Scientist: The target is a DoxX family protein from Actinomycetes.

Target sequence: MKFSTALLRAVPGAFILNSGIGKLGLDEESAAGLQQMAANGVPMVENMTPAQFGKFLSYGEIAVGSALLLPFVPTRIAGAALTTFAAGLVANYFSIDSMTKDDGIRPSEDGTAVAKDTWLAAIGLALLISGGSKKKKKSVKK

Starting minibinder sequence: DEERKFRIAISKFIAYITIQFAKLMGADEDELDEVEKEVEEADDEDEIADAAVETVEILFKKLAQ

Backbone model:
Amino acid sequence: MKFSTALLRAVPGAFILNSGIGKLGLDEESAAGLQQMAANGVPMVENMTPAQFGKFLSYGEIAVGSALLLPFVPTRIAGAALTTFAAGLVANYFSIDSMTKDDGIRPSEDGTAVAKDTWLAAIGLALLISGGSKKKKKSVKK
Amino acid sequence: DEERKFRIAISKFIAYITIQFAKLMGADEDELDEVEKEVEEADDEDEIADAAVETVEILFKKLAQ
């Protein structure tokens, strides 16, 4: 594994895993609050109870963080997981008016931390694109 | 061997979670159900990785609508 790939997996992976572990003790009121926020970008999460959503988010973050940190997980698989997870976070950022300034793009003070989730999406795509040999590139449309 | 089976099992689990995220975000469930079957039937990590990439492609197709 290249050193650059190891950095792109290890640093985001550690943060996401820690975030997921930190949510294991999430009470129902806090889970409902996170669920309402998530529903702005991913409306289907409203189909869950607050308890189900809290577990889903915690276990999902642990799974993604673990996939990035475990070196035997292929880089393309870890990259796909991170990209998909980050896409939901980015959707939330653009869907919540208080996260952006009047232009709907630049982060407000409250949105600065969430805006950094776009960095996770970029990292996930980079891992997915650069991770080993890609069989789908052998023959495209011809 | 037991180590190879363990690696494949973990890779399948991660790919499965990725598929469920994509479904939750509204990606086409019929297409993702076929990808899920590909993960289930995969015999090596390269097949699982191809399915994971396909999951992202299906998701981005939905997001581009």

Colleague: Every structure and outcome here comes from computing and comparing predicted complexes, not from measurement.

Scientist: I only have budget for variants predicted to improve binding. Does a binder with p.Glu45Ile, p.Asp50Glu and p.Val56Gln qualify?

Colleague: It doesn't; predicted binding drops sharply. In the binder's third helix, position 45 still meets target Pro74, but Glu50 loses the salt bridge that aspartate makes with target Arg76. Gln56 adds hydrogen bonds to target Thr84 and the Ala80 backbone, yet puts a polar group against hydrophobic Leu128. Either the lost bridge or that mismatch could be costly.

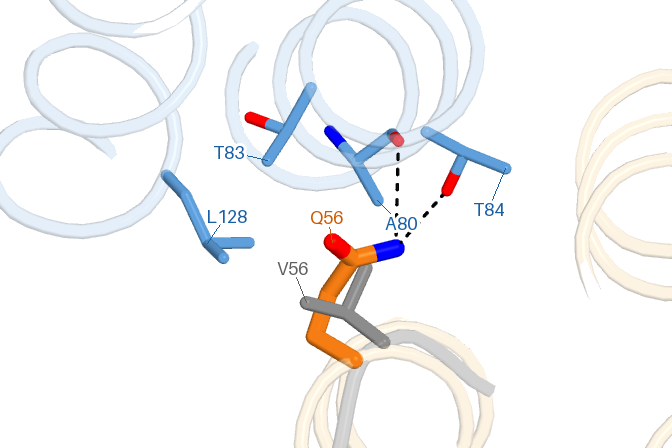
Binder swap p.Val56Gln, old side chain gray and new orange, with target Ala80, Thr83, Thr84 and Leu128 in blue. Dashes in these pictures mark polar contacts in a single prediction; some don't hold up in repeat predictions, and the text doesn't count them.

Scientist: Do p.Ala15Arg and p.Leu63Tyr weaken the modelled interaction?

Colleague: Yes, severely. Binder Ala15 and Leu63 only graze target Ile77 and Ala87, respectively. Their larger replacements may not fit, but the variant can't be placed reliably on the target, so its contacts offer no explanation.

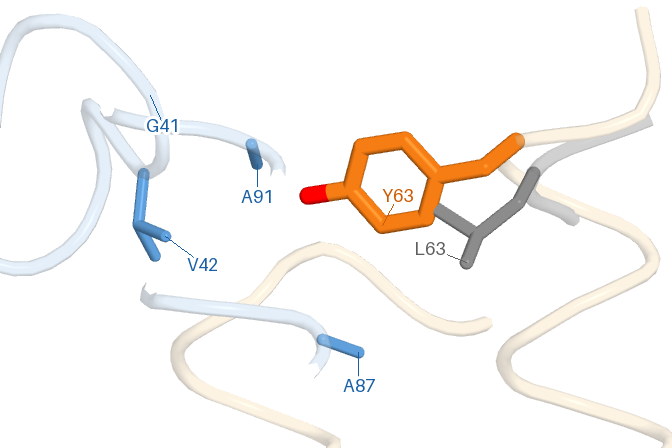
Binder swap p.Leu63Tyr, with target Val42, Ala87 and Ala91.

Scientist: Is the variant with p.Ile17Leu and p.Leu24Phe expected to bind worse?

Colleague: Yes, worse. In the binder's first helix, position 17 brushes target Ala63 either way. Phe24 keeps leucine's contacts with target Met44, Val45 and Phe56 and adds Val42 and Met48. A rigid ring may suit that patch less well despite reaching farther, though neither swap is tested alone.

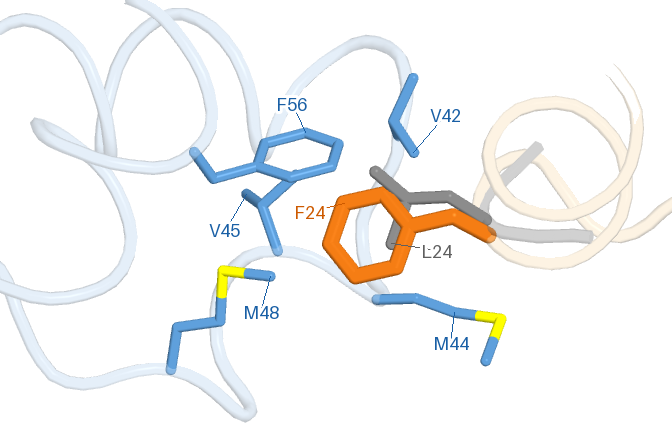
Binder swap p.Leu24Phe, with target Val42, Met44, Val45, Met48 and Phe56.

Scientist: Would p.Ser11Asn with p.Ala49Gly make predicted binding weaker or stronger than the incumbent's?

Colleague: Stronger, most likely, so both swaps carry forward. Binder Asn11 rests against target Ile77, which serine only skims, while Gly49 gives up most of alanine's contact with target Arg76 and Ile77. Elsewhere, binder Ile14 gains target Val73, binder Ile17 settles against target Ala63, and binder Asp46 gains a backbone hydrogen bond with target Arg76. Perhaps the pair lets the helices seat better.

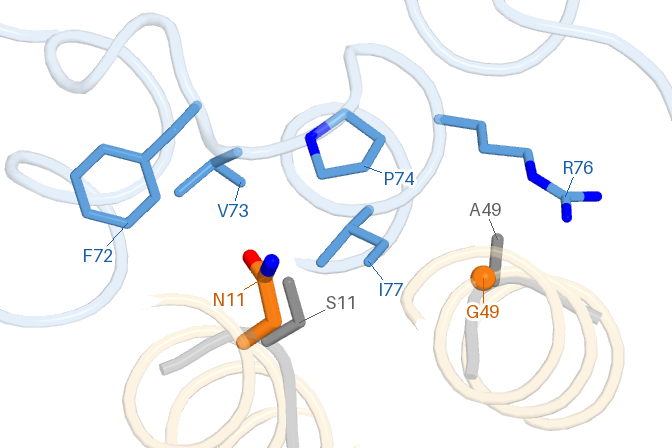
Binder swaps p.Ser11Asn and p.Ala49Gly, with target Val73, Pro74, Arg76 and Ile77.

Scientist: Does p.Ile14Phe with p.Val53Glu earn a place in my budget?

Colleague: It doesn't; computed binding falls steeply. Binder Phe14 reaches target Ala63, Ser66 and Leu70 but loses isoleucine's contact with Ile77. Binder Glu53 forms a salt bridge with target Arg76, where valine simply packs. Meanwhile, binder Ile17 and Thr18 lose target Ala63 and Thr84, respectively, suggesting that the new contacts come at the expense of the first helix's fit.

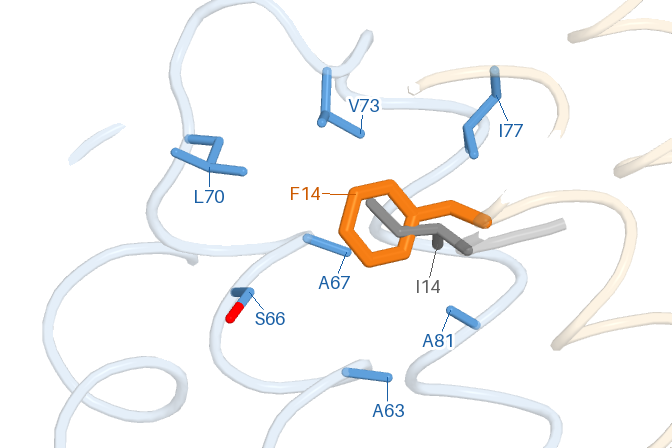
Binder swap p.Ile14Phe, with target Ala63, Ser66, Ala67, Leu70, Val73 and Ile77.

Scientist: Do p.Ile17Phe and p.Leu24Met weaken the predicted interaction?

Colleague: No, it's essentially unaffected, and the incumbent stays. Binder position 17 trades target Ala63 for Phe56, Tyr59 and Gly60. Binder Met24 covers the same target residues as leucine: Met44, Val45, Met48 and Phe56. This looks like an even exchange of hydrophobic packing, although opposing effects could be cancelling.

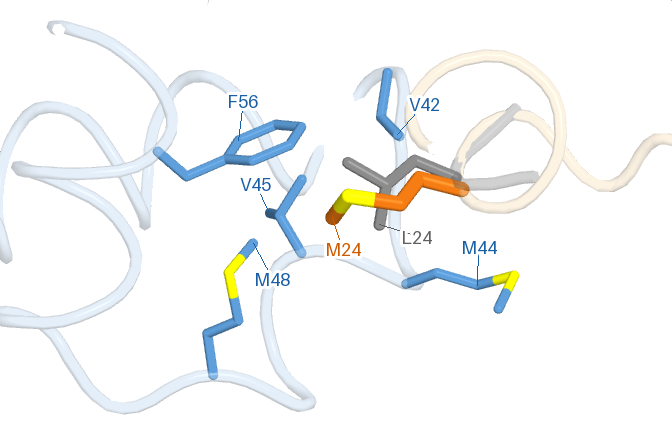
Binder swap p.Leu24Met, with target Met44, Val45, Met48 and Phe56.

Scientist: Is the variant with p.Ile14Thr and p.Glu47Ala predicted to bind worse?

Colleague: No, about equally, so neither swap is kept. The smaller binder Thr14 holds on to target Ala67 and Ile77 but loses Val73. Threonine branches near the backbone as isoleucine does, which may preserve enough of the fit. Binder Ala47 gives up a salt bridge with target Lys138, apparently at little cost.

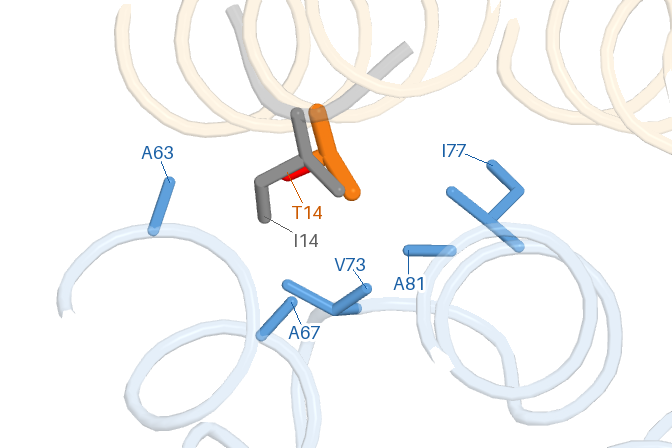
Binder swap p.Ile14Thr, with target Ala67, Val73 and Ile77.

Scientist: Would you expect p.Ile17Met with p.Asp50Phe to bind weaker than the incumbent, or stronger?

Colleague: Weaker, most likely. Binder position 17 keeps target Ala63. The incumbent's Asp50 pairs with target Arg76, lies against Lys134 and Lys135, and hydrogen bonds to the Lys135 backbone; phenylalanine just leans on target Lys137. Losing an acid in such positive surroundings is the likelier cause, even though binder Asp46 picks up a salt bridge with Arg76.

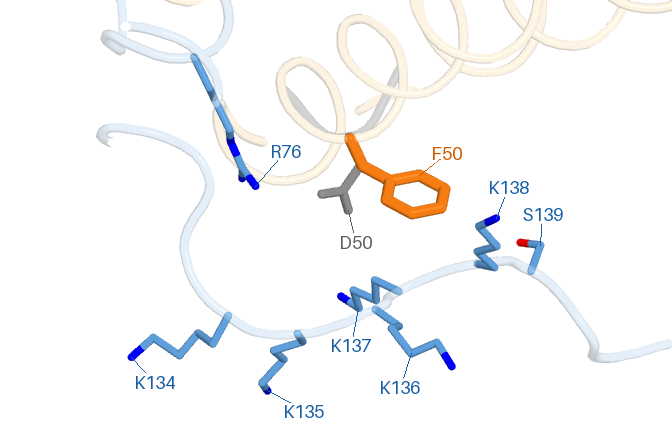
Binder swap p.Asp50Phe, with target Arg76, Lys134, Lys135 and Lys137.

Scientist: With my budget limited to predicted gains, do p.Glu47Ala and p.Ala64Ser qualify?

Colleague: They don't; modelled binding is flat. Binder position 64 has no lasting contact with the target as either residue. Binder Ala47 again removes the salt bridge with target Lys138 without an evident penalty, so that bridge probably contributes little.

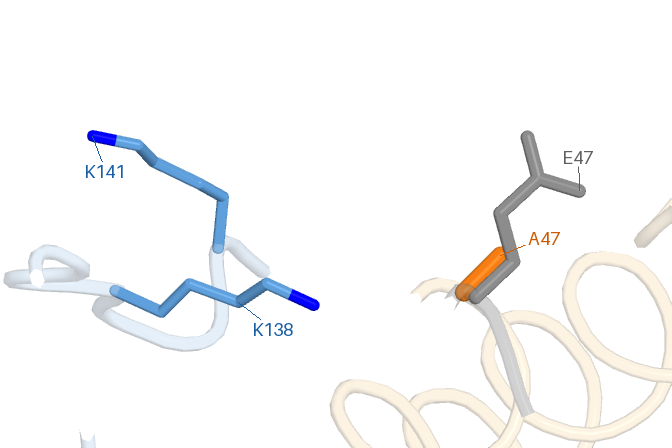
Binder swap p.Glu47Ala, with target Lys138 and Lys141.

Scientist: Do p.Val53Arg and p.Leu59Tyr weaken the computed interaction?

Colleague: Yes, greatly. Binder Val53 sits against target Arg76 and Lys134, whereas arginine makes only glancing contacts, possibly because like charges repel. Binder Tyr59 keeps target Thr84 and adds Ala87, but binder Met25 loses that same Ala87, and binder Leu24 loses target Met48. The tyrosine may be crowding the neighbouring helix.

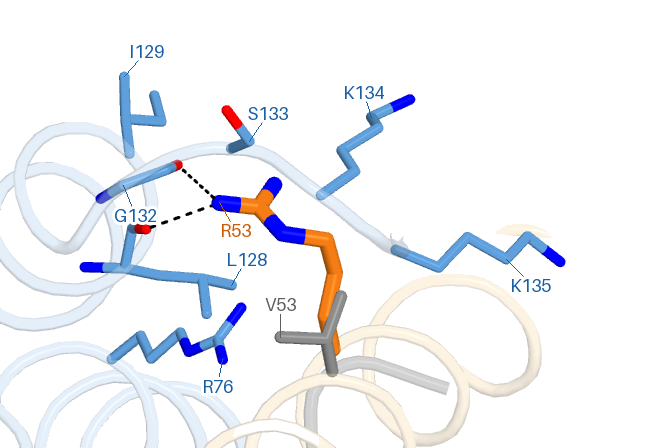
Binder swap p.Val53Arg, with target Arg76, Leu128, Ser133, Lys134 and Lys135.

Scientist: Is the variant with p.Glu47Arg and p.Ile48Phe expected to bind worse?

Colleague: Yes, worse. Binder Arg47 loses the bridge to target Lys138, and binder Phe48 hardly reaches target Ile77, against which isoleucine nestles. Since alanine at 47 seems tolerated, I suspect the lost packing, though a positive charge near the target's lysines could also hurt.

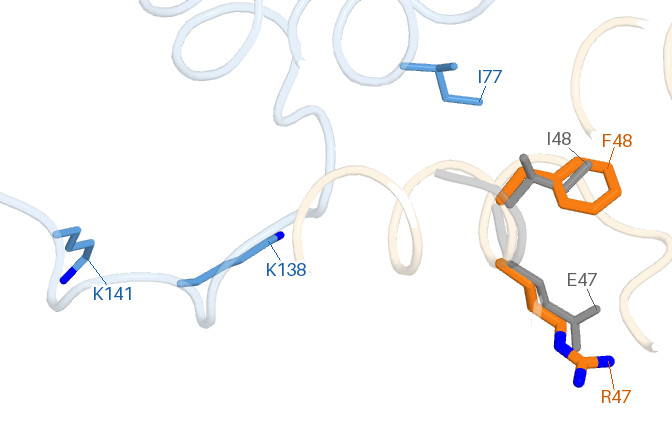
Binder swaps p.Ile48Phe and p.Glu47Arg, with target Ile77, Lys138 and Lys141.

Scientist: Would p.Asp46Tyr with p.Ala52Tyr leave predicted binding weaker or stronger?

Colleague: Much weaker, most likely. Binder Tyr46 loses aspartate's backbone hydrogen bond with target Arg76 and its salt bridge with Lys135. Binder Tyr52 extends beyond target Ile77 to Ala80 and Ala81, while binder Ile14 and Phe21 lose target Ile77 and Gly60, respectively. A large ring in alanine's place may wedge the surfaces apart, but the lost polar contacts could matter as much.

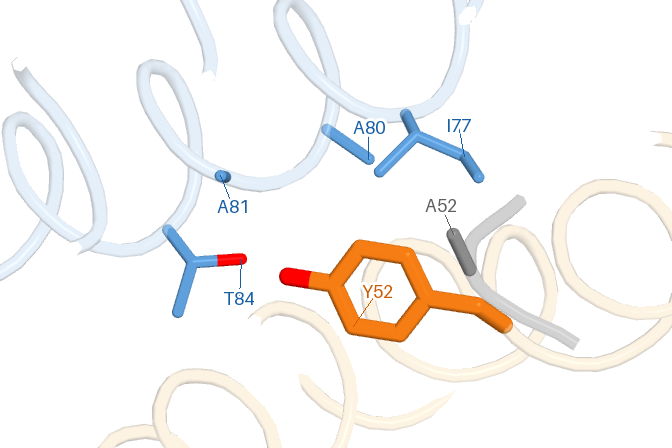
Binder swap p.Ala52Tyr, with target Ile77, Ala80, Ala81 and Thr84.

Scientist: Does p.Ile17Phe with p.Glu45Ile qualify for my budget?

Colleague: It qualifies; predicted binding goes up, making this the incumbent. Binder Phe17 now keeps target Ala63 while adding Phe56, Tyr59 and Gly60, where glycine plausibly leaves room for a ring among aromatic neighbours. Binder Ile45 offers target Pro74 a more hydrophobic partner than glutamate. Binder Asn11, Phe13 and Gln20 also gain target Val73, Ala63 and Phe56, respectively. Both swaps appear in earlier variants that bring no gain, so the accompanying swaps seem to matter.

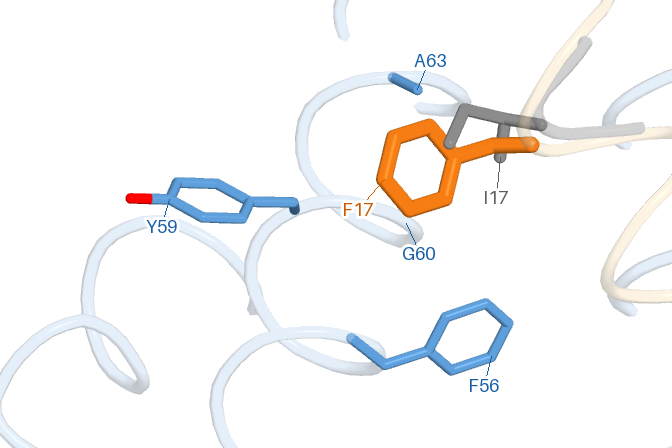
Binder swap p.Ile17Phe, with target Phe56, Tyr59, Gly60 and Ala63.

Scientist: Do p.Lys23Arg, p.Leu24Met and p.Ile58Val weaken the modelled interaction?

Colleague: No, it's predicted to tighten, and all three carry forward. Binder position 23 still only brushes target Met44, and 58 makes no stable target contact. Binder Met24 keeps target Met44, Val45 and Phe56 but drops Met48. The gains lie elsewhere: binder Thr18 meets target Ala80, and binder Phe21 meets target Val64. A subtle repacking is possible, but the contacts don't reveal which swap helps.

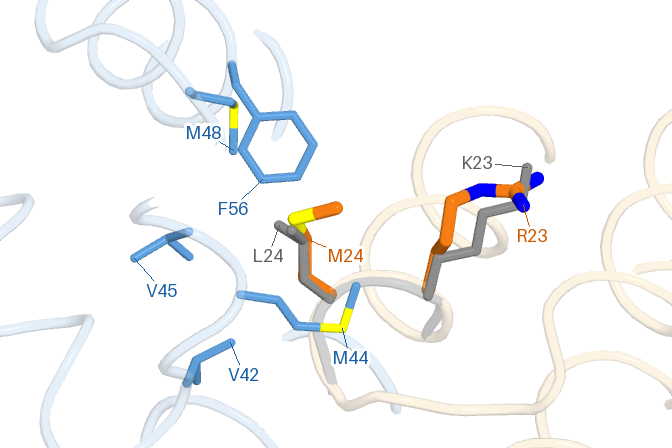
Binder swaps p.Leu24Met and p.Lys23Arg, with target Met44, Val45, Met48 and Phe56.

Scientist: Is the variant with p.Arg23Asn and p.Asp50Tyr predicted to bind worse?

Colleague: Yes, worse. Binder position 23 stays at the fringe of target Met44, while binder Tyr50 loses the salt bridge with target Arg76. Binder Asp46 exchanges its backbone hydrogen bond with Arg76 for a salt bridge, which again seems not to make up for losing Asp50.

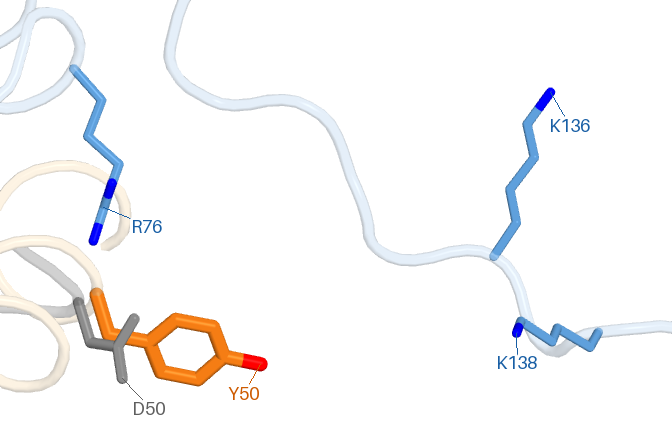
Binder swap p.Asp50Tyr, with target Arg76, Lys136 and Lys138.

Scientist: Would you expect p.Phe21Met with p.Glu34Arg to bind weaker than the incumbent, or stronger?

Colleague: Weaker, most likely. Binder Met21 keeps target Thr84 and Phe85 but loses the ring's contacts with Phe56, Gly60 and Val64. Binder Phe13, Thr18 and Gln20 lose contacts too. Position 34, in the binder's second helix, has no persistent target partner before or after, so the missing ring is the likelier cause.

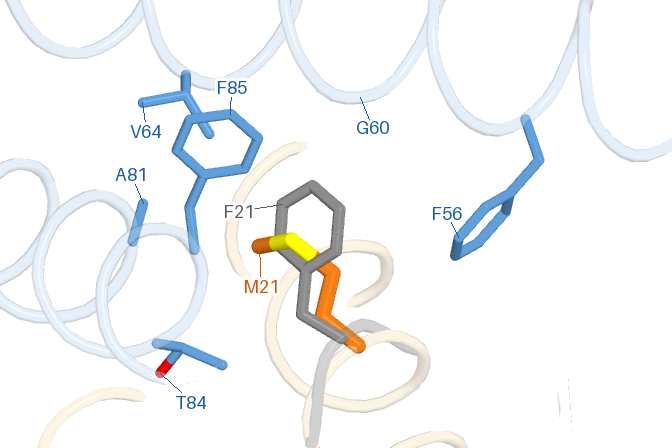
Binder swap p.Phe21Met, with target Phe56, Gly60, Val64, Thr84 and Phe85.

Scientist: Which design comes out best overall?

Colleague: The one carrying p.Ser11Asn, p.Ile17Phe, p.Lys23Arg, p.Leu24Met, p.Glu45Ile, p.Ala49Gly and p.Ile58Val. It is predicted to be far better than the start, with a confidently modelled interface.

Its sequence: DEERKFRIAINKFIAYFTIQFARMMGADEDELDEVEKEVEEADDIDEIGDAAVETVEVLFKKLAQ

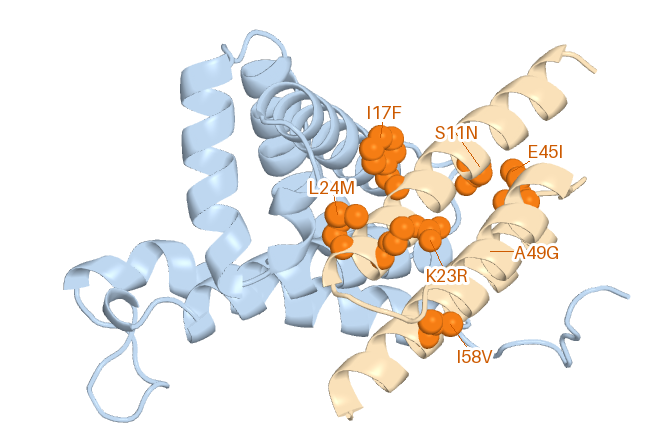
The final complex, target pale blue and binder pale orange, with side chains that differ from the start as orange spheres.

Scientist: So what does this target want from a binder?

Colleague: The predictions favor a mostly hydrophobic face built from the first and third helices. On the first, they favor aromatic rings at binder 17 and 21, around target Phe56 and Gly60, and methionine or leucine at binder 24, against target Met44 and Val45. A compact, branched residue at binder 14 suits target Ala67 and Ile77, with binder Asn11 alongside.

On the third helix, they favor isoleucine at binder 45 and 48, against target Pro74 and Ile77, and small residues at binder 49 and 52. Binder Val53, Val56, Leu59 and Phe60 continue the nonpolar face. The charged contact to preserve appears to be binder Asp50 with target Arg76, supported by binder Asp46, whereas the bridge from binder Glu47 looks dispensable.

They disfavor variants that replace binder Asp50 or Phe21, put rings at 14, 24, 48 or 52, or bring a charge to 53 or glutamine to 56. Because the swaps come in groups, each of these preferences is an inference. Several losing variants gain contacts at a swapped residue while shedding them elsewhere, so the predictions favor added bulk only where the rest of the interface stays seated.